Researcher: The target is a polymer-forming cytoskeletal protein from Clostridium sp., possibly just one domain of it: MENKSDMKISGSGSISSGVYNDIKISGSGGILGDVDCNDIKISGSASCKGEIKANNLKVSGSSSFYKDVEVKEFLKIM

The starting binder is a nanobody: QVQLQESGGGLVQAGGSLRLSCAASGRTFSINSMGWFRQAPGKEREFVATVILSNDYTVYADFVKGRFTLSRDNAKNMVYLQMNSLKPEDTAVYYCGALERLIISFRPKRYDYWGQGTQVTVSS

How does it sit?

Modeller: The predictions give it no reliable placement on the target. All structures and binding effects here are computed estimates, untested by experiment. Residues are numbered sequentially along each chain, without an antibody scheme, and every swap is in the binder.

Researcher: Is Y57Q, in CDR2, predicted to be better, worse or a tie?

Modeller: Worse. Glutamine replaces an aromatic ring with a flexible amide, but neither version docks convincingly, so contacts can't say why. The start remains our working design.

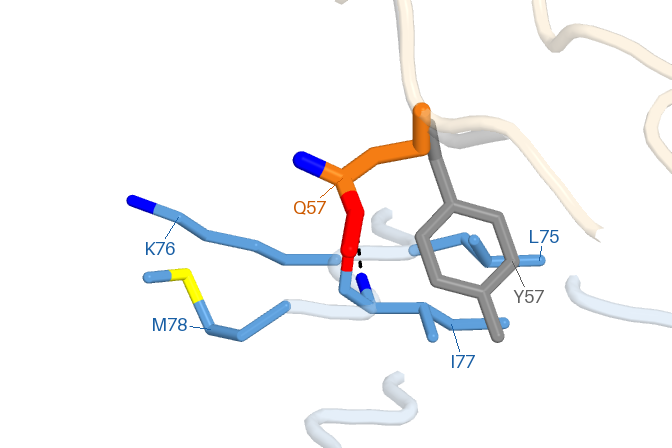
Y57Q by target L75 to M78, with the old binder laid onto the new pose, the old side chain gray, the new one orange and target residues blue. Dashes in these pictures mark polar contacts in a single prediction; the discussion ignores those that don't recur across predictions.

Researcher: Is R107P, in CDR3, predicted to strengthen or weaken binding?

Modeller: To weaken it. Proline removes a positive charge and constrains the backbone, but with both poses uncertain, neither effect can be blamed. R107 stays.

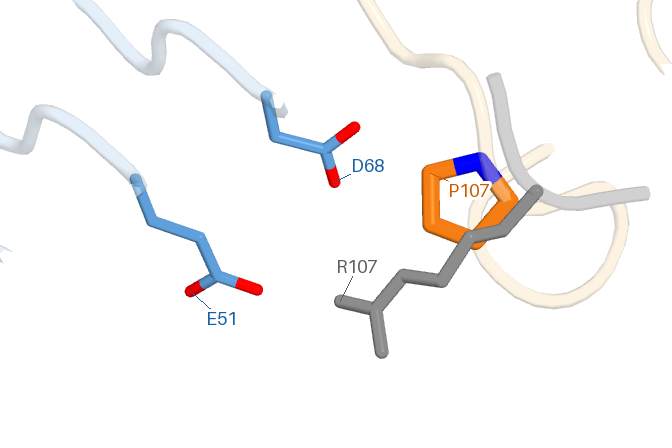
R107P with target E51 and D68.

Researcher: Does the CDR3 mutant with L102I and F106R lose predicted affinity?

Modeller: No, it gains, and a defined pose appears. I102 rests against target E70, while R106 lies on target Y66 and hydrogen-bonds to the backbone of F65 and Y66. Arginine has side-chain donors that phenylalanine lacks, which may help, though the swaps can't be credited separately. This becomes the working design.

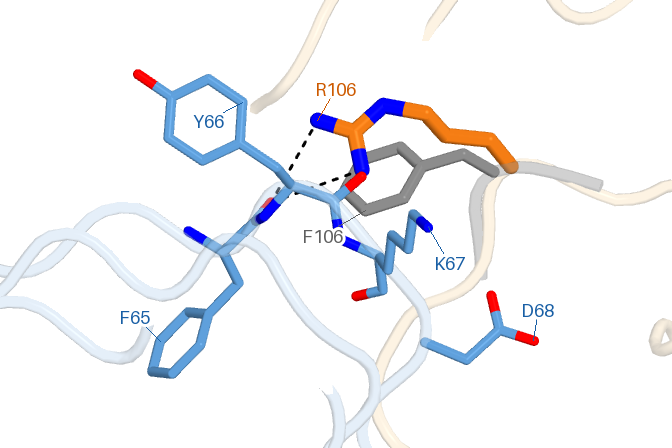
F106R with target F65 to D68.

Researcher: Should I expect N55D with Y57R to boost binding?

Modeller: No, expect a decline. N55 touches target I77, and Y57 lies against target S64 and F65, hydrogen-bonding to the F65 backbone. With two new charges in CDR2, the pose becomes uncertain. Either could suit these uncharged partners poorly, and neither is kept.

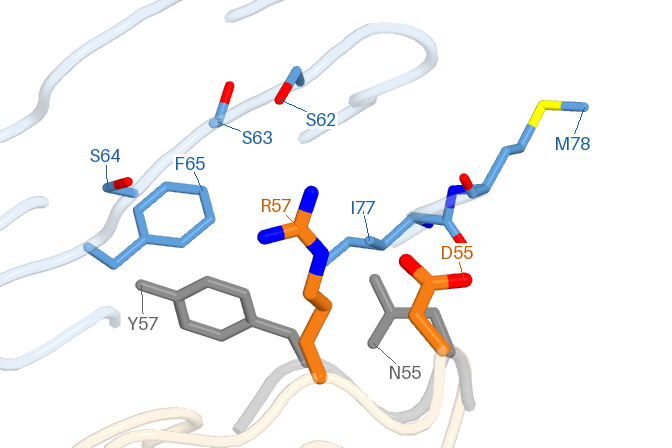
N55D and Y57R laid onto the earlier pose, with target S62 to F65, I77 and M78.

Researcher: Where does S105Y with R106L stand against the working design?

Modeller: Far behind in predicted binding, with no dependable pose. S105 hydrogen-bonds to target D68, and R106 to the target backbone. Tyrosine puts its hydroxyl much farther out and leucine has no side-chain donor, so plausibly both bonds are disrupted. We keep S105 and R106.

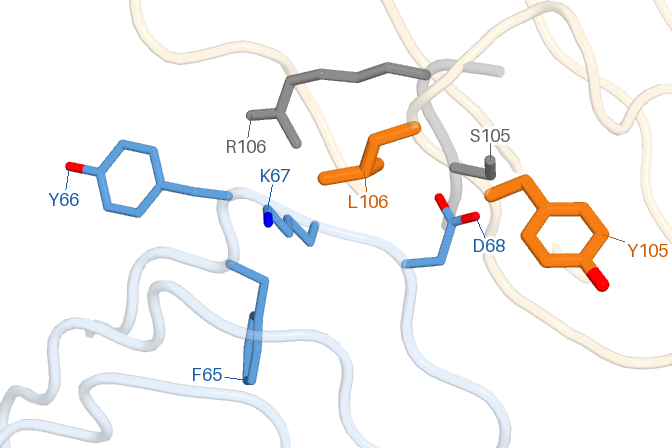
S105Y and R106L with target F65 to D68.

Researcher: What does Y57Q do to binding now that I102 and R106 are present?

Modeller: It strengthens predicted binding, and the pose shifts. Y57 lay on target S64 and F65, whereas Q57 lies on K76 and I77 and hydrogen-bonds to the I77 backbone. Binder N55 trades its I77 contact for a bond to the L75 backbone.

In CDR3, R101 reaches target E70 and I102 pairs backbone to backbone with V71, while I103 gives up its packing and backbone bond with V69. We keep Q57. The same swap hurt the starting design, so its value apparently depends on CDR3.

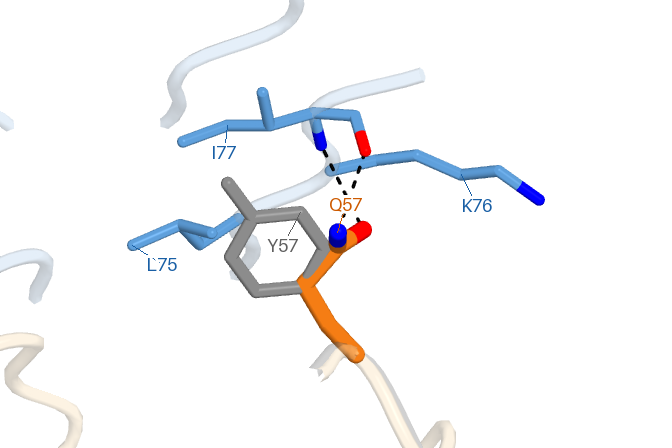
Y57Q by target L75, K76 and I77, with the old binder laid onto the new pose.

Researcher: How would you tag S105T: better, worse or tie?

Modeller: Far better, by prediction. Threonine preserves serine's hydrogen bond to target D68 and also packs against that residue. Its extra methyl probably snugs the fit and may steady the hydroxyl's orientation. T105 joins the working design.

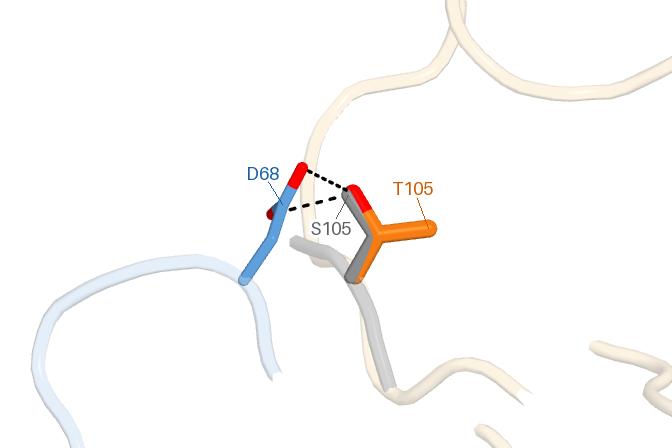
S105T with target D68.

Researcher: Would I52L, in CDR2, strengthen or weaken predicted binding?

Modeller: Weaken it greatly. I52 has no consistent target contact here, whereas leucine touches target L75, so the contacts don't explain the drop. Isoleucine's branching close to the backbone might support the loop's shape. It stays.

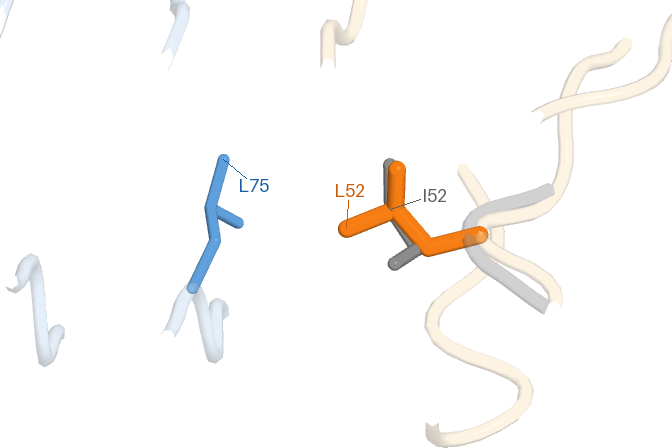
I52L with target L75.

Researcher: Does I102Y with R106H cost affinity in the models?

Modeller: Yes, a great deal, and the placement turns unreliable. I102 fits against target V71 and E73 while pairing with the V71 backbone, and R106 bonds to the F65 backbone. Tyrosine may be too bulky or histidine too short, but this mutant can't distinguish those causes. Both are dropped.

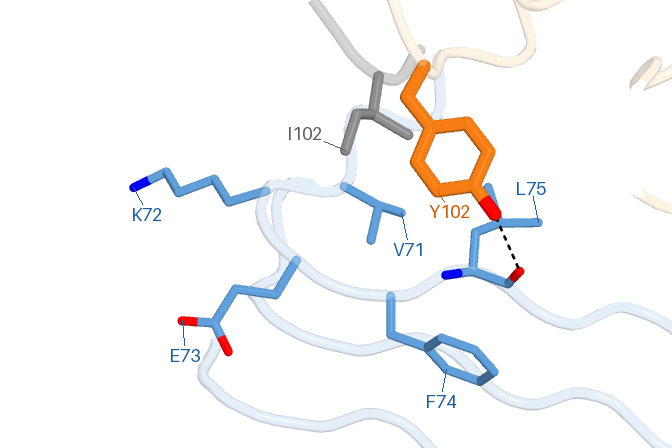
I102Y with target V71 to L75.

Researcher: Should I expect a boost from I103L?

Modeller: No, expect about the same binding. Both isomers lie against target D68 and E70, suggesting that this spot accepts either branching pattern in a nonpolar side chain of that size. We stay with I103.

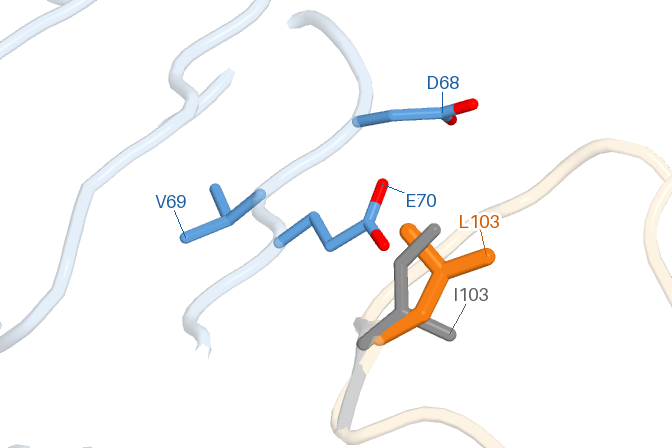
I103L with target D68, V69 and E70.

Researcher: Where does Q57T with R101K rank against the working design?

Modeller: Ahead in predicted binding. T57 preserves glutamine's packing and backbone hydrogen bond at target I77. K101 rests on target E70 as arginine did, and adds a salt bridge to it. Binder I52 now touches L75, and N55 touches K76. The charge pair or a closer CDR2 fit could account for the gain, and both swaps go forward.

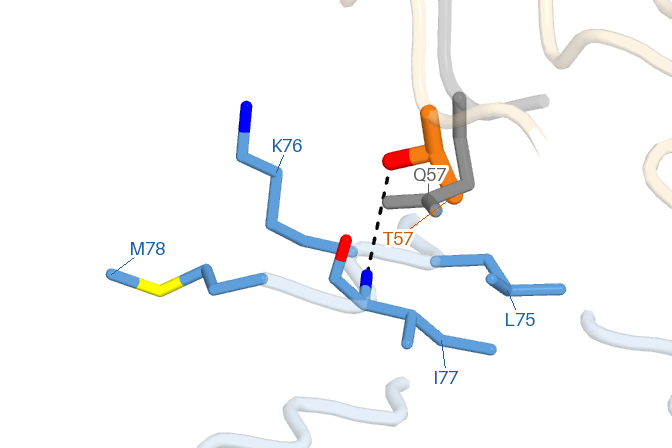
Q57T with target L75 to M78.

Researcher: What does T57I do to binding?

Modeller: It sharply weakens it in the models. Isoleucine spreads over target L75, K76 and I77 but loses the bond to the I77 backbone. Binder I102 trades E73 for L75, and N55 comes off K76. Both residues branch near the backbone, so the missing hydroxyl is a likely cause, uncompensated by wider packing. T57 stays.

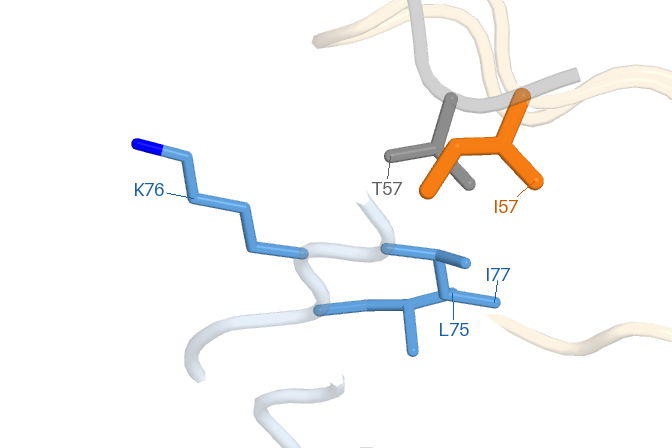
T57I with target L75, K76 and I77.

Researcher: Is T105A with R110S better, worse or a tie?

Modeller: Far worse, as predicted binding goes. Alanine loses threonine's hydrogen bond and only grazes target D68. At 110, in CDR3, salt bridges to D68 and E70 give way to a single hydrogen bond with D68. Binder I104 and R106 gain some packing, while I102 leaves E73. Both swaps weaken the hold on this acidic patch, which probably explains the loss. Neither is kept.

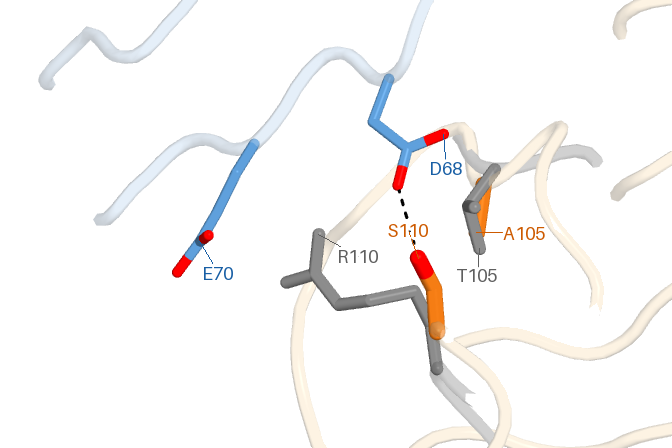
T105A and R110S with target D68 and E70.

Researcher: Is I103H expected to strengthen or weaken binding?

Modeller: To weaken it considerably. Histidine still lies on target D68 and E70 and even adds a hydrogen bond to D68. However, binder R110 loses its E70 salt bridge, T105 its D68 packing and I52 its L75 contact, although I102 picks up L75. Since leucine was tolerated, the rigid polar ring may be unsettling its neighbours. I103 stays.

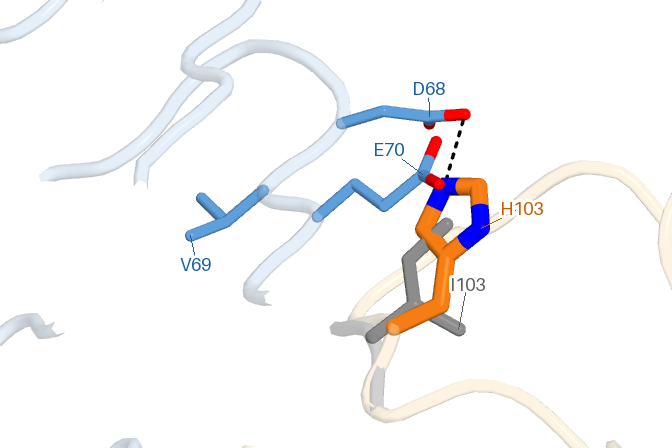
I103H with target D68, V69 and E70.

Researcher: Does the I52P mutant lose modelled affinity?

Modeller: Yes. Proline touches target L75 just as isoleucine now does, and binder I102 reaches L75 too, so the contacts offer no explanation. As with leucine, altered loop shape is a possibility. We keep I52.

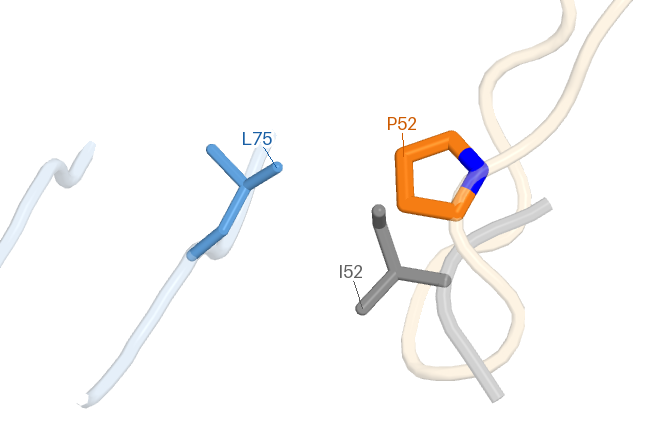
I52P with target L75.

Researcher: Should I expect T57I with T105S to boost binding?

Modeller: No, expect a steep decline, with no trustworthy pose. This removes the hydroxyl facing target I77 and the methyl that seems to help at D68. Isoleucine alone was already costly, and serine trailed threonine earlier, so both may contribute. The two threonines stay.

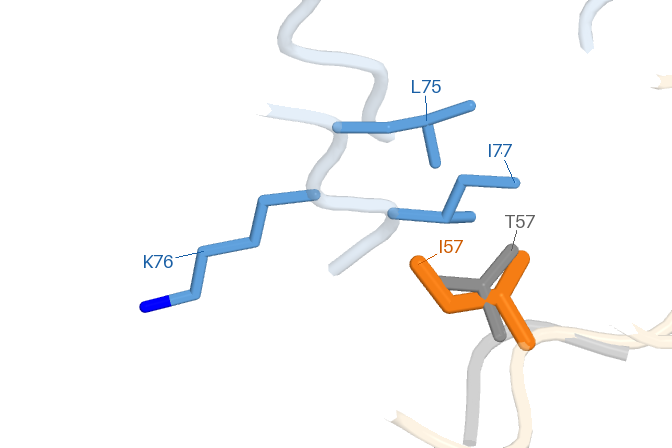
T57I with target L75, K76 and I77.

Researcher: Where does T57Y stand relative to the working design?

Modeller: Far behind in the predictions. Tyrosine touches target I77 but makes no bond to its backbone, presumably because its hydroxyl sits too far out. Binder I52, N55 and I102 lose L75, K76 and E73 respectively, and new packing by I102 on L75 and I104 on V69 doesn't appear to compensate. T57 stays.

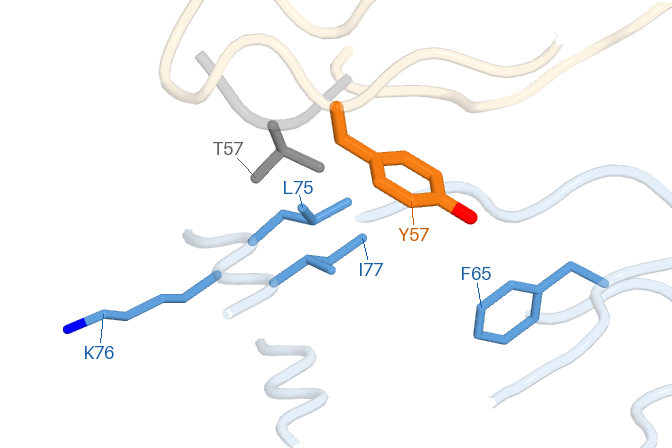
T57Y with target F65, L75, K76 and I77.

Researcher: Which design is best overall?

Modeller: The one carrying Y57T, R101K, L102I, S105T and F106R: QVQLQESGGGLVQAGGSLRLSCAASGRTFSINSMGWFRQAPGKEREFVATVILSNDTTVYADFVKGRFTLSRDNAKNMVYLQMNSLKPEDTAVYYCGALEKIIITRRPKRYDYWGQGTQVTVSS

It is predicted to bind far better than the start, with a confidently modelled interface.

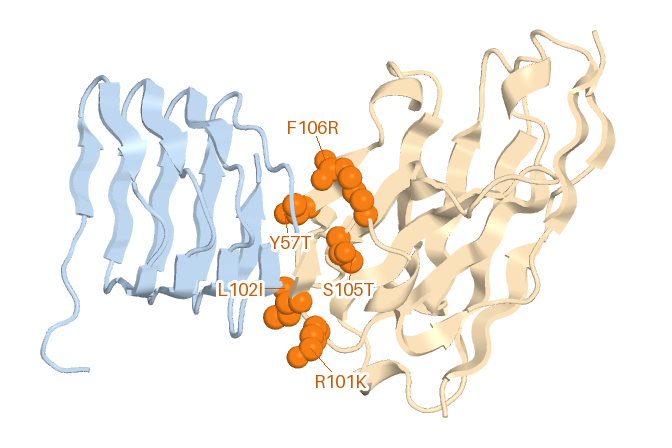
The final complex, with the target pale blue, the binder pale orange and side chains that differ from the start as orange spheres.

Researcher: So what does this target want from a binder?

Modeller: The predictions favor a CDR3 that pairs with the target's exposed strand backbone, I102 with V71 and I104 with V69. They favor positive side chains around the acidic pair: K101 at E70, R107 at D68 and R110 at both. T105 supplies a hydroxyl and close packing at D68, R106 reaches the F65 backbone, and 103 suits isoleucine or leucine.

In CDR2, they favor isoleucine at 52 beside target L75, and neutral polar residues that bond to the target backbone: N55 to L75, and threonine or glutamine at 57 to I77.

In this pose, they argue against isoleucine or tyrosine at 57, leucine or proline at 52, and histidine at 103. Large rings at 102 or 105, new charges in CDR2 and replacing R106 or R110 also look unfavorable, though that evidence comes only from paired swaps.